Side-chain variants of a minibinder against a bacterial transferase

The target is a bacterial transferase, or possibly one domain of it, with this sequence: MRKILAAIPNAIIYFFGWLWGSFFRLGLKLKLFYFPFISEFISRAPFSFGWKFRRAVYHQLLPSIPQDVVLHYGVKIEDRRTAFGKDVWISSGSYLDYVIIKDHVLIGPNAILLSGGKHHKTDQLDVPIKLQGNEPKQFIEIGNGAWIGAGAIVMANVGHDAIVGAGSIVTKPVPPYAVVAGNPAKIIRMRNETIQAPA

The site consists of helices and loops rich in aromatic residues and leucine, along with several lysines and arginines. The starting design is a helical minibinder of 80 residues: DDWDDNVLDEKDLAFLPLFLEFMAFFGEQYPDAYDIFISDDFKDDNARMNADDPEVPPSAEYDRVEMAFIEGFMEFLASQ

Predicted starting complex, target first:
Amino acid sequence: MRKILAAIPNAIIYFFGWLWGSFFRLGLKLKLFYFPFISEFISRAPFSFGWKFRRAVYHQLLPSIPQDVVLHYGVKIEDRRTAFGKDVWISSGSYLDYVIIKDHVLIGPNAILLSGGKHHKTDQLDVPIKLQGNEPKQFIEIGNGAWIGAGAIVMANVGHDAIVGAGSIVTKPVPPYAVVAGNPAKIIRMRNETIQAPA
Amino acid sequence: DDWDDNVLDEKDLAFLPLFLEFMAFFGEQYPDAYDIFISDDFKDDNARMNADDPEVPPSAEYDRVEMAFIEGFMEFLASQ
Repeated sequence: MRKILAAIPNAIIYFFGWLWGSFFRLGLKLKLFYFPFISEFISRAPFSFGWKFRRAVYHQLLPSIPQDVVLHYGVKIEDRRTAFGKDVWISSGSYLDYVIIKDHVLIGPNAILLSGGKHHKTDQLDVPIKLQGNEPKQFIEIGNGAWIGAGAIVMANVGHDAIVGAGSIVTKPVPPYAVVAGNPAKIIRMRNETIQAPA
Repeated sequence: DDWDDNVLDEKDLAFLPLFLEFMAFFGEQYPDAYDIFISDDFKDDNARMNADDPEVPPSAEYDRVEMAFIEGFMEFLASQ
């Protein structure tokens, strides 16, 4: 009885996720939609209905999003090539550009994960930057088990099992197991090292 | 699953009949938005939005059509 009652709301959510996902998918292929618009629209679905609905819609649109991924309220994705491993939790308000997120990643609220590349070219000093075109967009990777702190801005790869402190600005690759903090973020310790007591 | 933006697959083809019913509903219930949808300006905005250039903002007409599609699809589903 209890498993059946608990399953009914999910089945309804997944059916609407399939309907809206199919509508958006076909619309994207017919060039009727701009993917970030879809992302912003579904980001506004609240509570546990919201993240289950987002997951069902994104399942139709992204290369990979396993069933156990949670995208909380206000989470937006800019690039449809973004992909998720299993057991990923992305807290409220976070923004992903073009990001490959591996397994068991935790992202705190209001984090900003920016792609590499796709910046305006700046080489021509006599032309407004906005008119110089863009570099190609490149993904960043967030390694297995990494933890991105609340309000962090991440612009480079984060190695597996690394921790990016809250509010940190990551501009260079973070090694596996590193704990980084600050602006610009610097390694403050390694998780796989014993902290020695003062002599 | 890998996604090819230019190829309709079996999932798309299975959904297509419902989508065509929606488009008929949309043309009847949202004639102004439909007229924008078939216009040359919308085709130009769509080409710009799908180009790899993040600095090109959507036009007000593009936004209106996208919102009308969302609202229309909600109404269409409610009428089923």

All structures are predicted, and each effect comes from comparing modelled interfaces rather than from measurement. Each variant is made from, and compared with, the best design so far, called the working design.

The first variant combines F15→Q, F19→E and M74→V. In binder helix 1, F15 rests on target S22 and F23, and F19 on target F23, L26 and L30; M74 in helix 4 meets target W20 and F41. The prediction is greatly reduced binding, so the starting design stays. The variant cannot be placed reliably. Polar groups probably suit this greasy surface poorly, although the three effects cannot be separated.

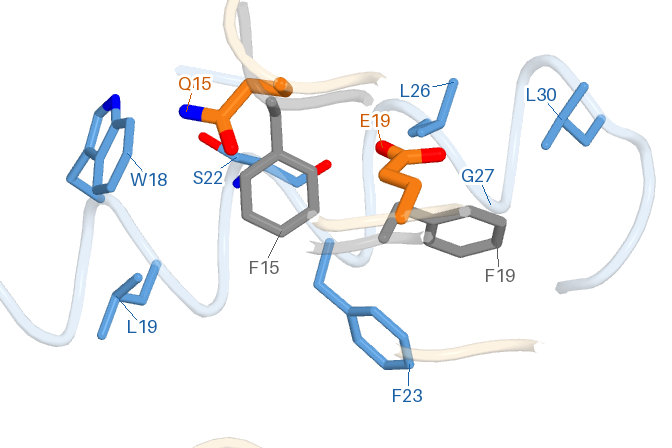
F19→E and F15→Q, laid onto the earlier pose near target S22, F23, L26 and L30, with old side chains gray, new ones orange and target residues blue. The close-ups each come from a single predicted structure, whose polar contacts are dashed; the text counts only contacts that most of the models share.

F37→R replaces a phenylalanine in binder helix 2 that lies against target L32. Affinity is estimated to be far higher, and this becomes the working design. The arginine still touches target L32 and also hydrogen-bonds to its backbone, while binder K43 and A47 gain contacts along the same loop. Arginine plausibly helps by pairing a nonpolar stem with a hydrogen-bond donor, which phenylalanine lacks.

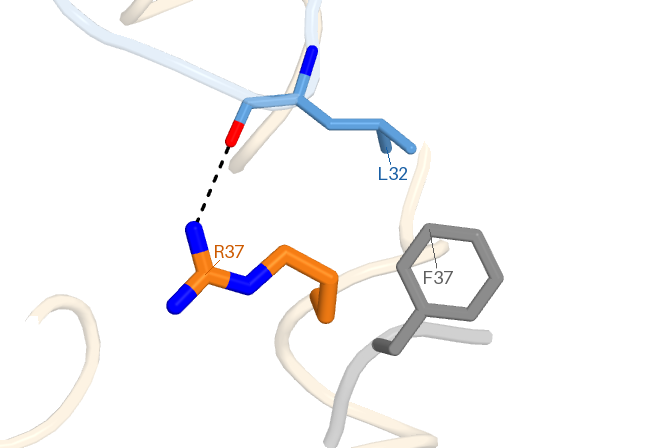
Binder F37→R beside target L32.

L18→F enlarges a helix 1 residue that only grazes target L19. The model leaves the interface about as strong as before, and the change is not kept. The ring is just as marginally engaged, suggesting that extra bulk here finds little to cover.

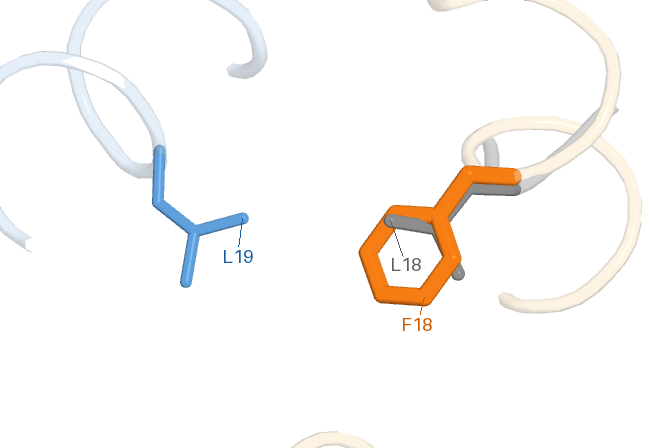
L18→F beside target L19.

F15→W alters the helix 1 ring that now contacts target L19, S22 and F23. The predicted outcome is a large loss of engagement, so F15 stays. Tryptophan meets target W18, L19 and S22 and hydrogen-bonds to the serine, but leaves target F23. The new contacts apparently cannot replace that aromatic pairing.

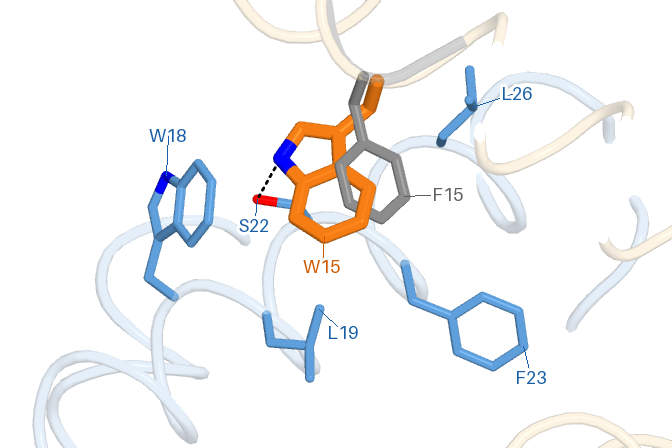
F15→W among target W18, L19, S22 and F23.

K43→L changes a helix 3 lysine lying along target K31 and L32. The computed verdict is reduced binding, and lysine is retained. Leucine touches the same residues, so local contacts do not explain the result. Elsewhere, binder D9 loses its salt bridge to target K29, with uncertain consequence.

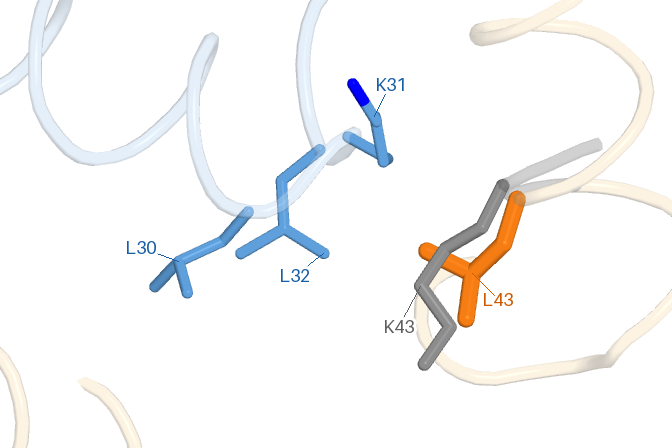
K43→L near target L30, K31 and L32.

L8→R affects a binder loop residue resting on target K29. Estimated affinity is lower than that of the working design, which stands. Arginine hydrogen-bonds to the backbone of target H59 but lies close to target R25, and binder V7 loses its backbone hydrogen bond to target K29. Repulsion between the arginines may unsettle the loop.

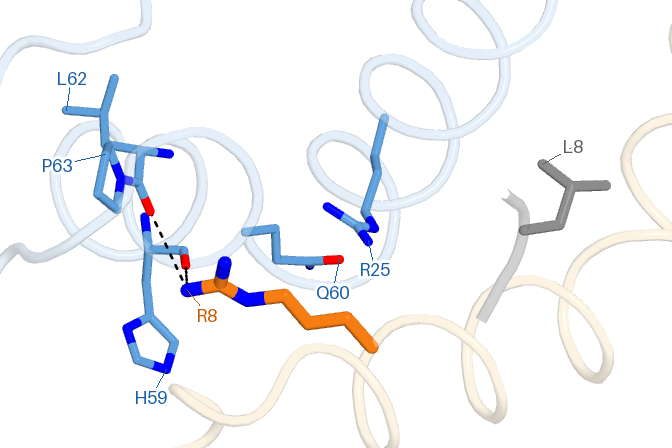
L8→R near target R25 and H59, with the old binder laid onto the new pose.

K11→L replaces a helix 1 lysine with no consistent target contact. According to the model, the interface weakens, and the change is dropped. Leucine only brushes target R25, and binder F15 parts from target L19, but neither offers a clear explanation.

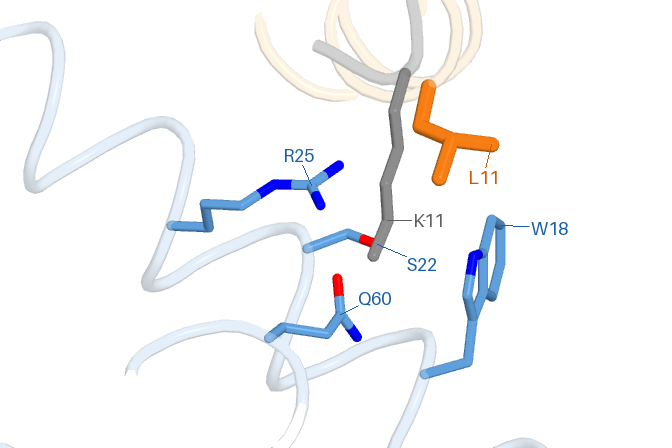
K11→L near target W18, S22, R25 and Q60.

Another variant joins K11→L with F15→Y and N46→W. K11 has no steady partner, F15 contacts target L19, S22 and F23, and N46 in helix 3 touches target F33 and hydrogen-bonds to the backbone of target K31. Predicted engagement falls sharply, and none of the changes is kept. No dependable binding arrangement emerges. Crowding by the larger side chains is conceivable, but K11→L is already unfavorable alone.

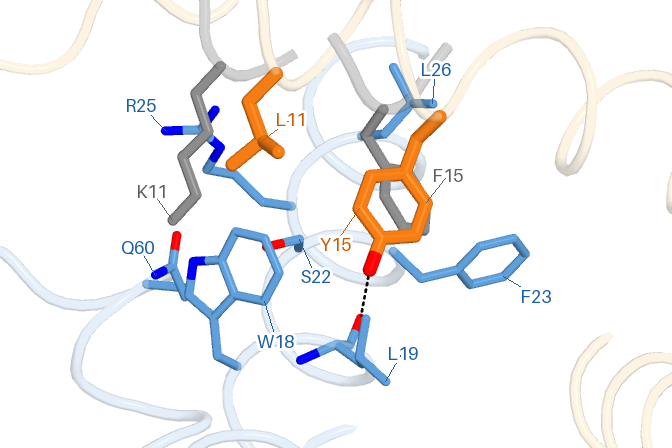
F15→Y and K11→L near target L19, S22, F23 and R25.

D9→S, E66→R and F69→L come together. Binder loop residue D9 forms salt bridges with target R25 and K29. In helix 4, E66 touches target F37 and hydrogen-bonds to the backbone of target Y34, while F69 meets target F23, L32 and F33. The prediction is enhanced binding, and all three enter the working design. S9 scarcely reaches the former partners, R66 lies against target F33, Y34 and F37, and L69 retains target L32 and F33. Binder N46 gains a hydrogen bond to the backbone of target Y34, while R37 loses its own to target L32. Arginine's long stem and flat cationic group may suit the aromatic cluster, though this variant does not isolate it.

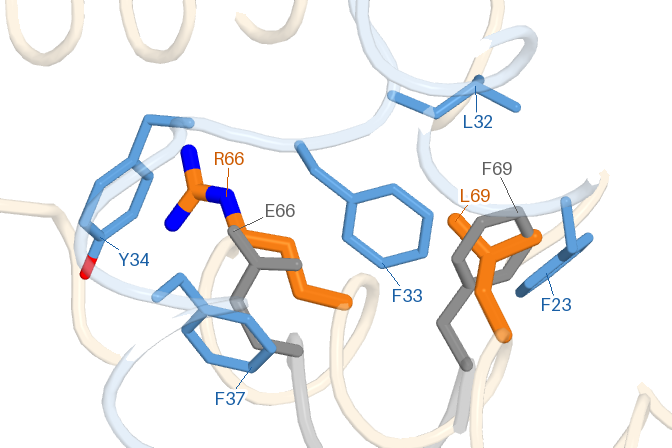
E66→R and F69→L among target F23, L32, F33, Y34 and F37.

D52→W replaces a binder loop aspartate touching target K118 and K137. Affinity is estimated to be close to that of the working design, which is retained. Tryptophan contacts target E78 and H119, hydrogen-bonding to the former and, through its backbone, to target N134. It seems to exchange one set of contacts for another of similar worth.

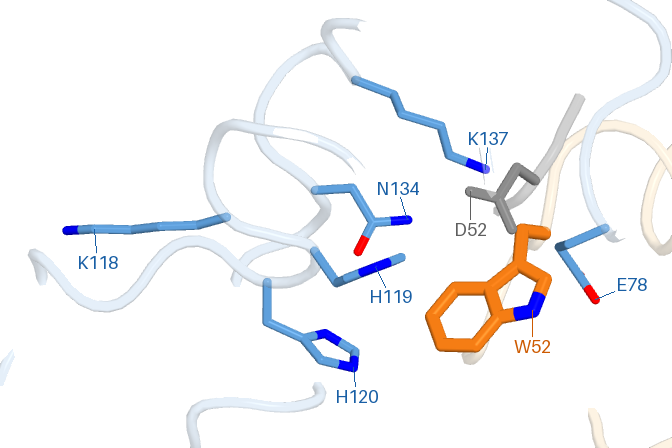
D52→W near target E78, K118, H119, N134 and K137.

L69→F restores the helix 4 ring where leucine meets target L32 and F33. The modelled interface is about equally strong, so leucine stays. Phenylalanine has the same partners, suggesting that either hydrophobic residue serves and that the earlier gain owes more to D9→S, E66→R or both.

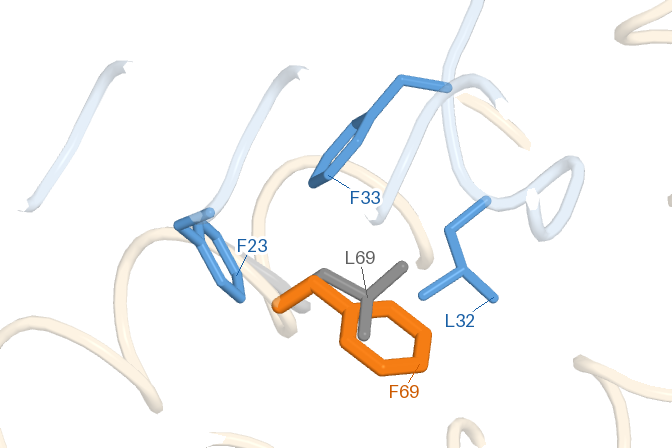
L69→F beside target F23, L32 and F33.

F19→W, I70→K and F73→Y span helices 1 and 4. F19 contacts target F23, L26, L30 and L32; I70 contacts target W20, F24, F33, F37 and F41; and F73 contacts target W20 and F23. Predicted engagement is essentially unchanged, and the set is not adopted. W19 keeps the same partners, K70 retains only target W20 and F41, and Y73 adds packing and a hydrogen bond to the backbone of target L19. Gains around the rings may offset the packing lost at position 70.

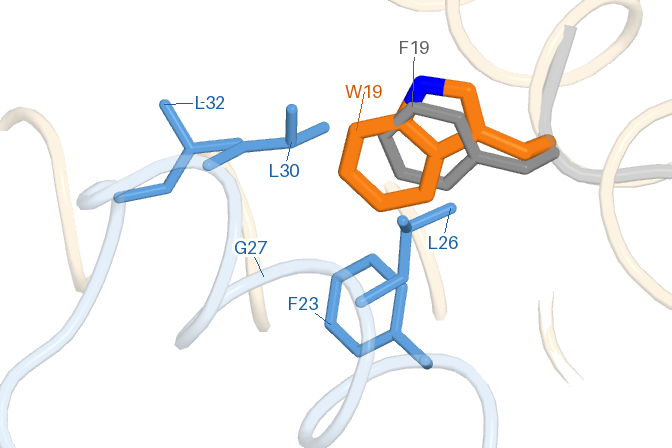
F19→W among target F23, L26, L30 and L32.

The next variant carries W3→Y, F22→L and P54→D. In the binder's loops, W3 lies on target L61, L62 and P63, and P54 skims target N134; F22 in helix 1 meets target F23. The computed verdict is much weaker binding, and the working design stands. The model finds no trustworthy placement. Shrinking two aromatic residues may remove needed packing, but no single change can be blamed.

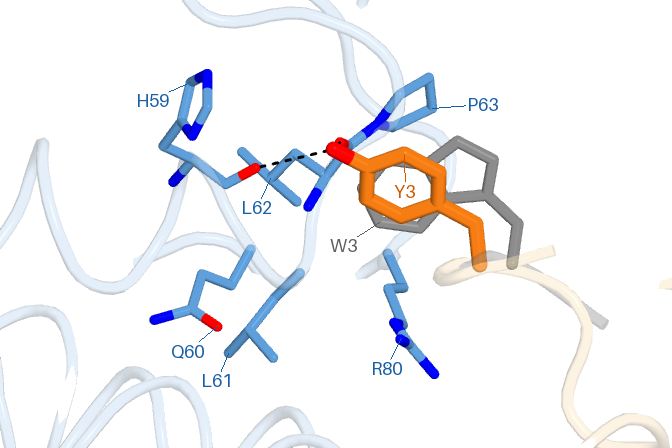
W3→Y near target L61, L62, P63 and R80.

F19→I, N50→H and F73→M are also combined. F19 and F73 both touch target F23 and nearby hydrophobic residues, while N50 in helix 3 contacts target Y34 and hydrogen-bonds to the backbone of target F35. Estimated affinity is far lower, and the variant is set aside. The binder shifts: I19 meets target F23, L26 and F33, M73 meets target F24 and F33, and H50 touches target K31 and hydrogen-bonds to the backbone of target F33. Binder R37 and F42 leave target L32. Since other aromatics are tolerated at 19 and 73, rings there may hold the pose, although N50→H could contribute to the loss.

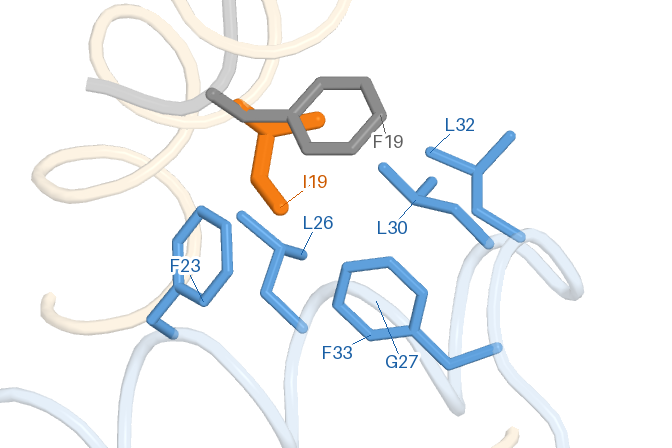
F19→I near target F23, L26, L30 and F33, with the old binder laid onto the new pose.

N46→H changes the helix 3 asparagine that touches target K31 and F33 and hydrogen-bonds to the backbones of target K31 and Y34. The model indicates an interface of similar strength, and asparagine stays. Histidine still touches target K31 and bonds instead to the backbone of target F33, so it probably fills a similar polar role.

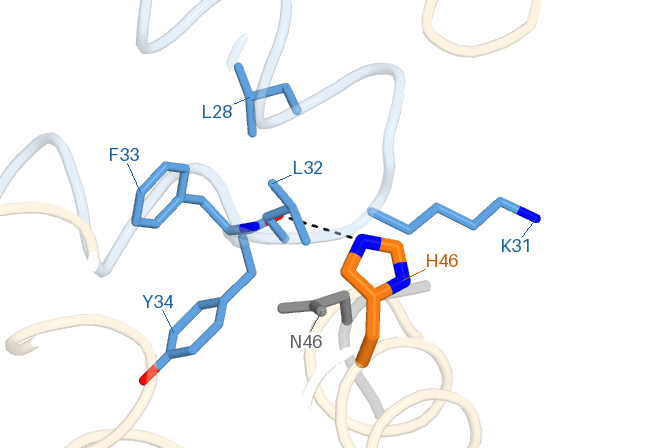
N46→H beside target K31, F33 and Y34.

The best design overall carries D9→S, F37→R, E66→R and F69→L, and is predicted to bind far better than the starting design, with a confidently modelled interface: DDWDDNVLSEKDLAFLPLFLEFMAFFGEQYPDAYDIRISDDFKDDNARMNADDPEVPPSAEYDRVRMALIEGFMEFLASQ

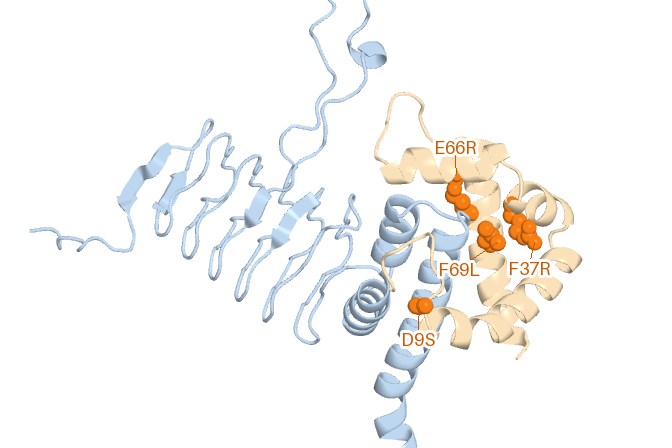
The final complex, with the target pale blue, the binder pale orange and side chains that differ from the start as orange spheres.

The predictions favor a hydrophobic binder face, formed by F15, F19, F22, L69, I70 and F73, over target W20, F23, L32, F33 and their neighbors. Phenylalanine is preferred at 15, and leucine or phenylalanine serves at 69. Combined changes suggest, less firmly, keeping aromatics at 3, 19, 22 and 73. Along the target's K31 to F37 stretch, the predictions favor arginine at binder position 37 and probably 66, lysine over leucine at 43, and a hydrogen-bonding residue at 46. In the best design, acidic binder D5 pairs with target R80, and D12 with target R25 and K29. The predictions disfavor tryptophan at 15, leucine at 11, a positive charge at 8 beside target R25, and removing several interface rings at once.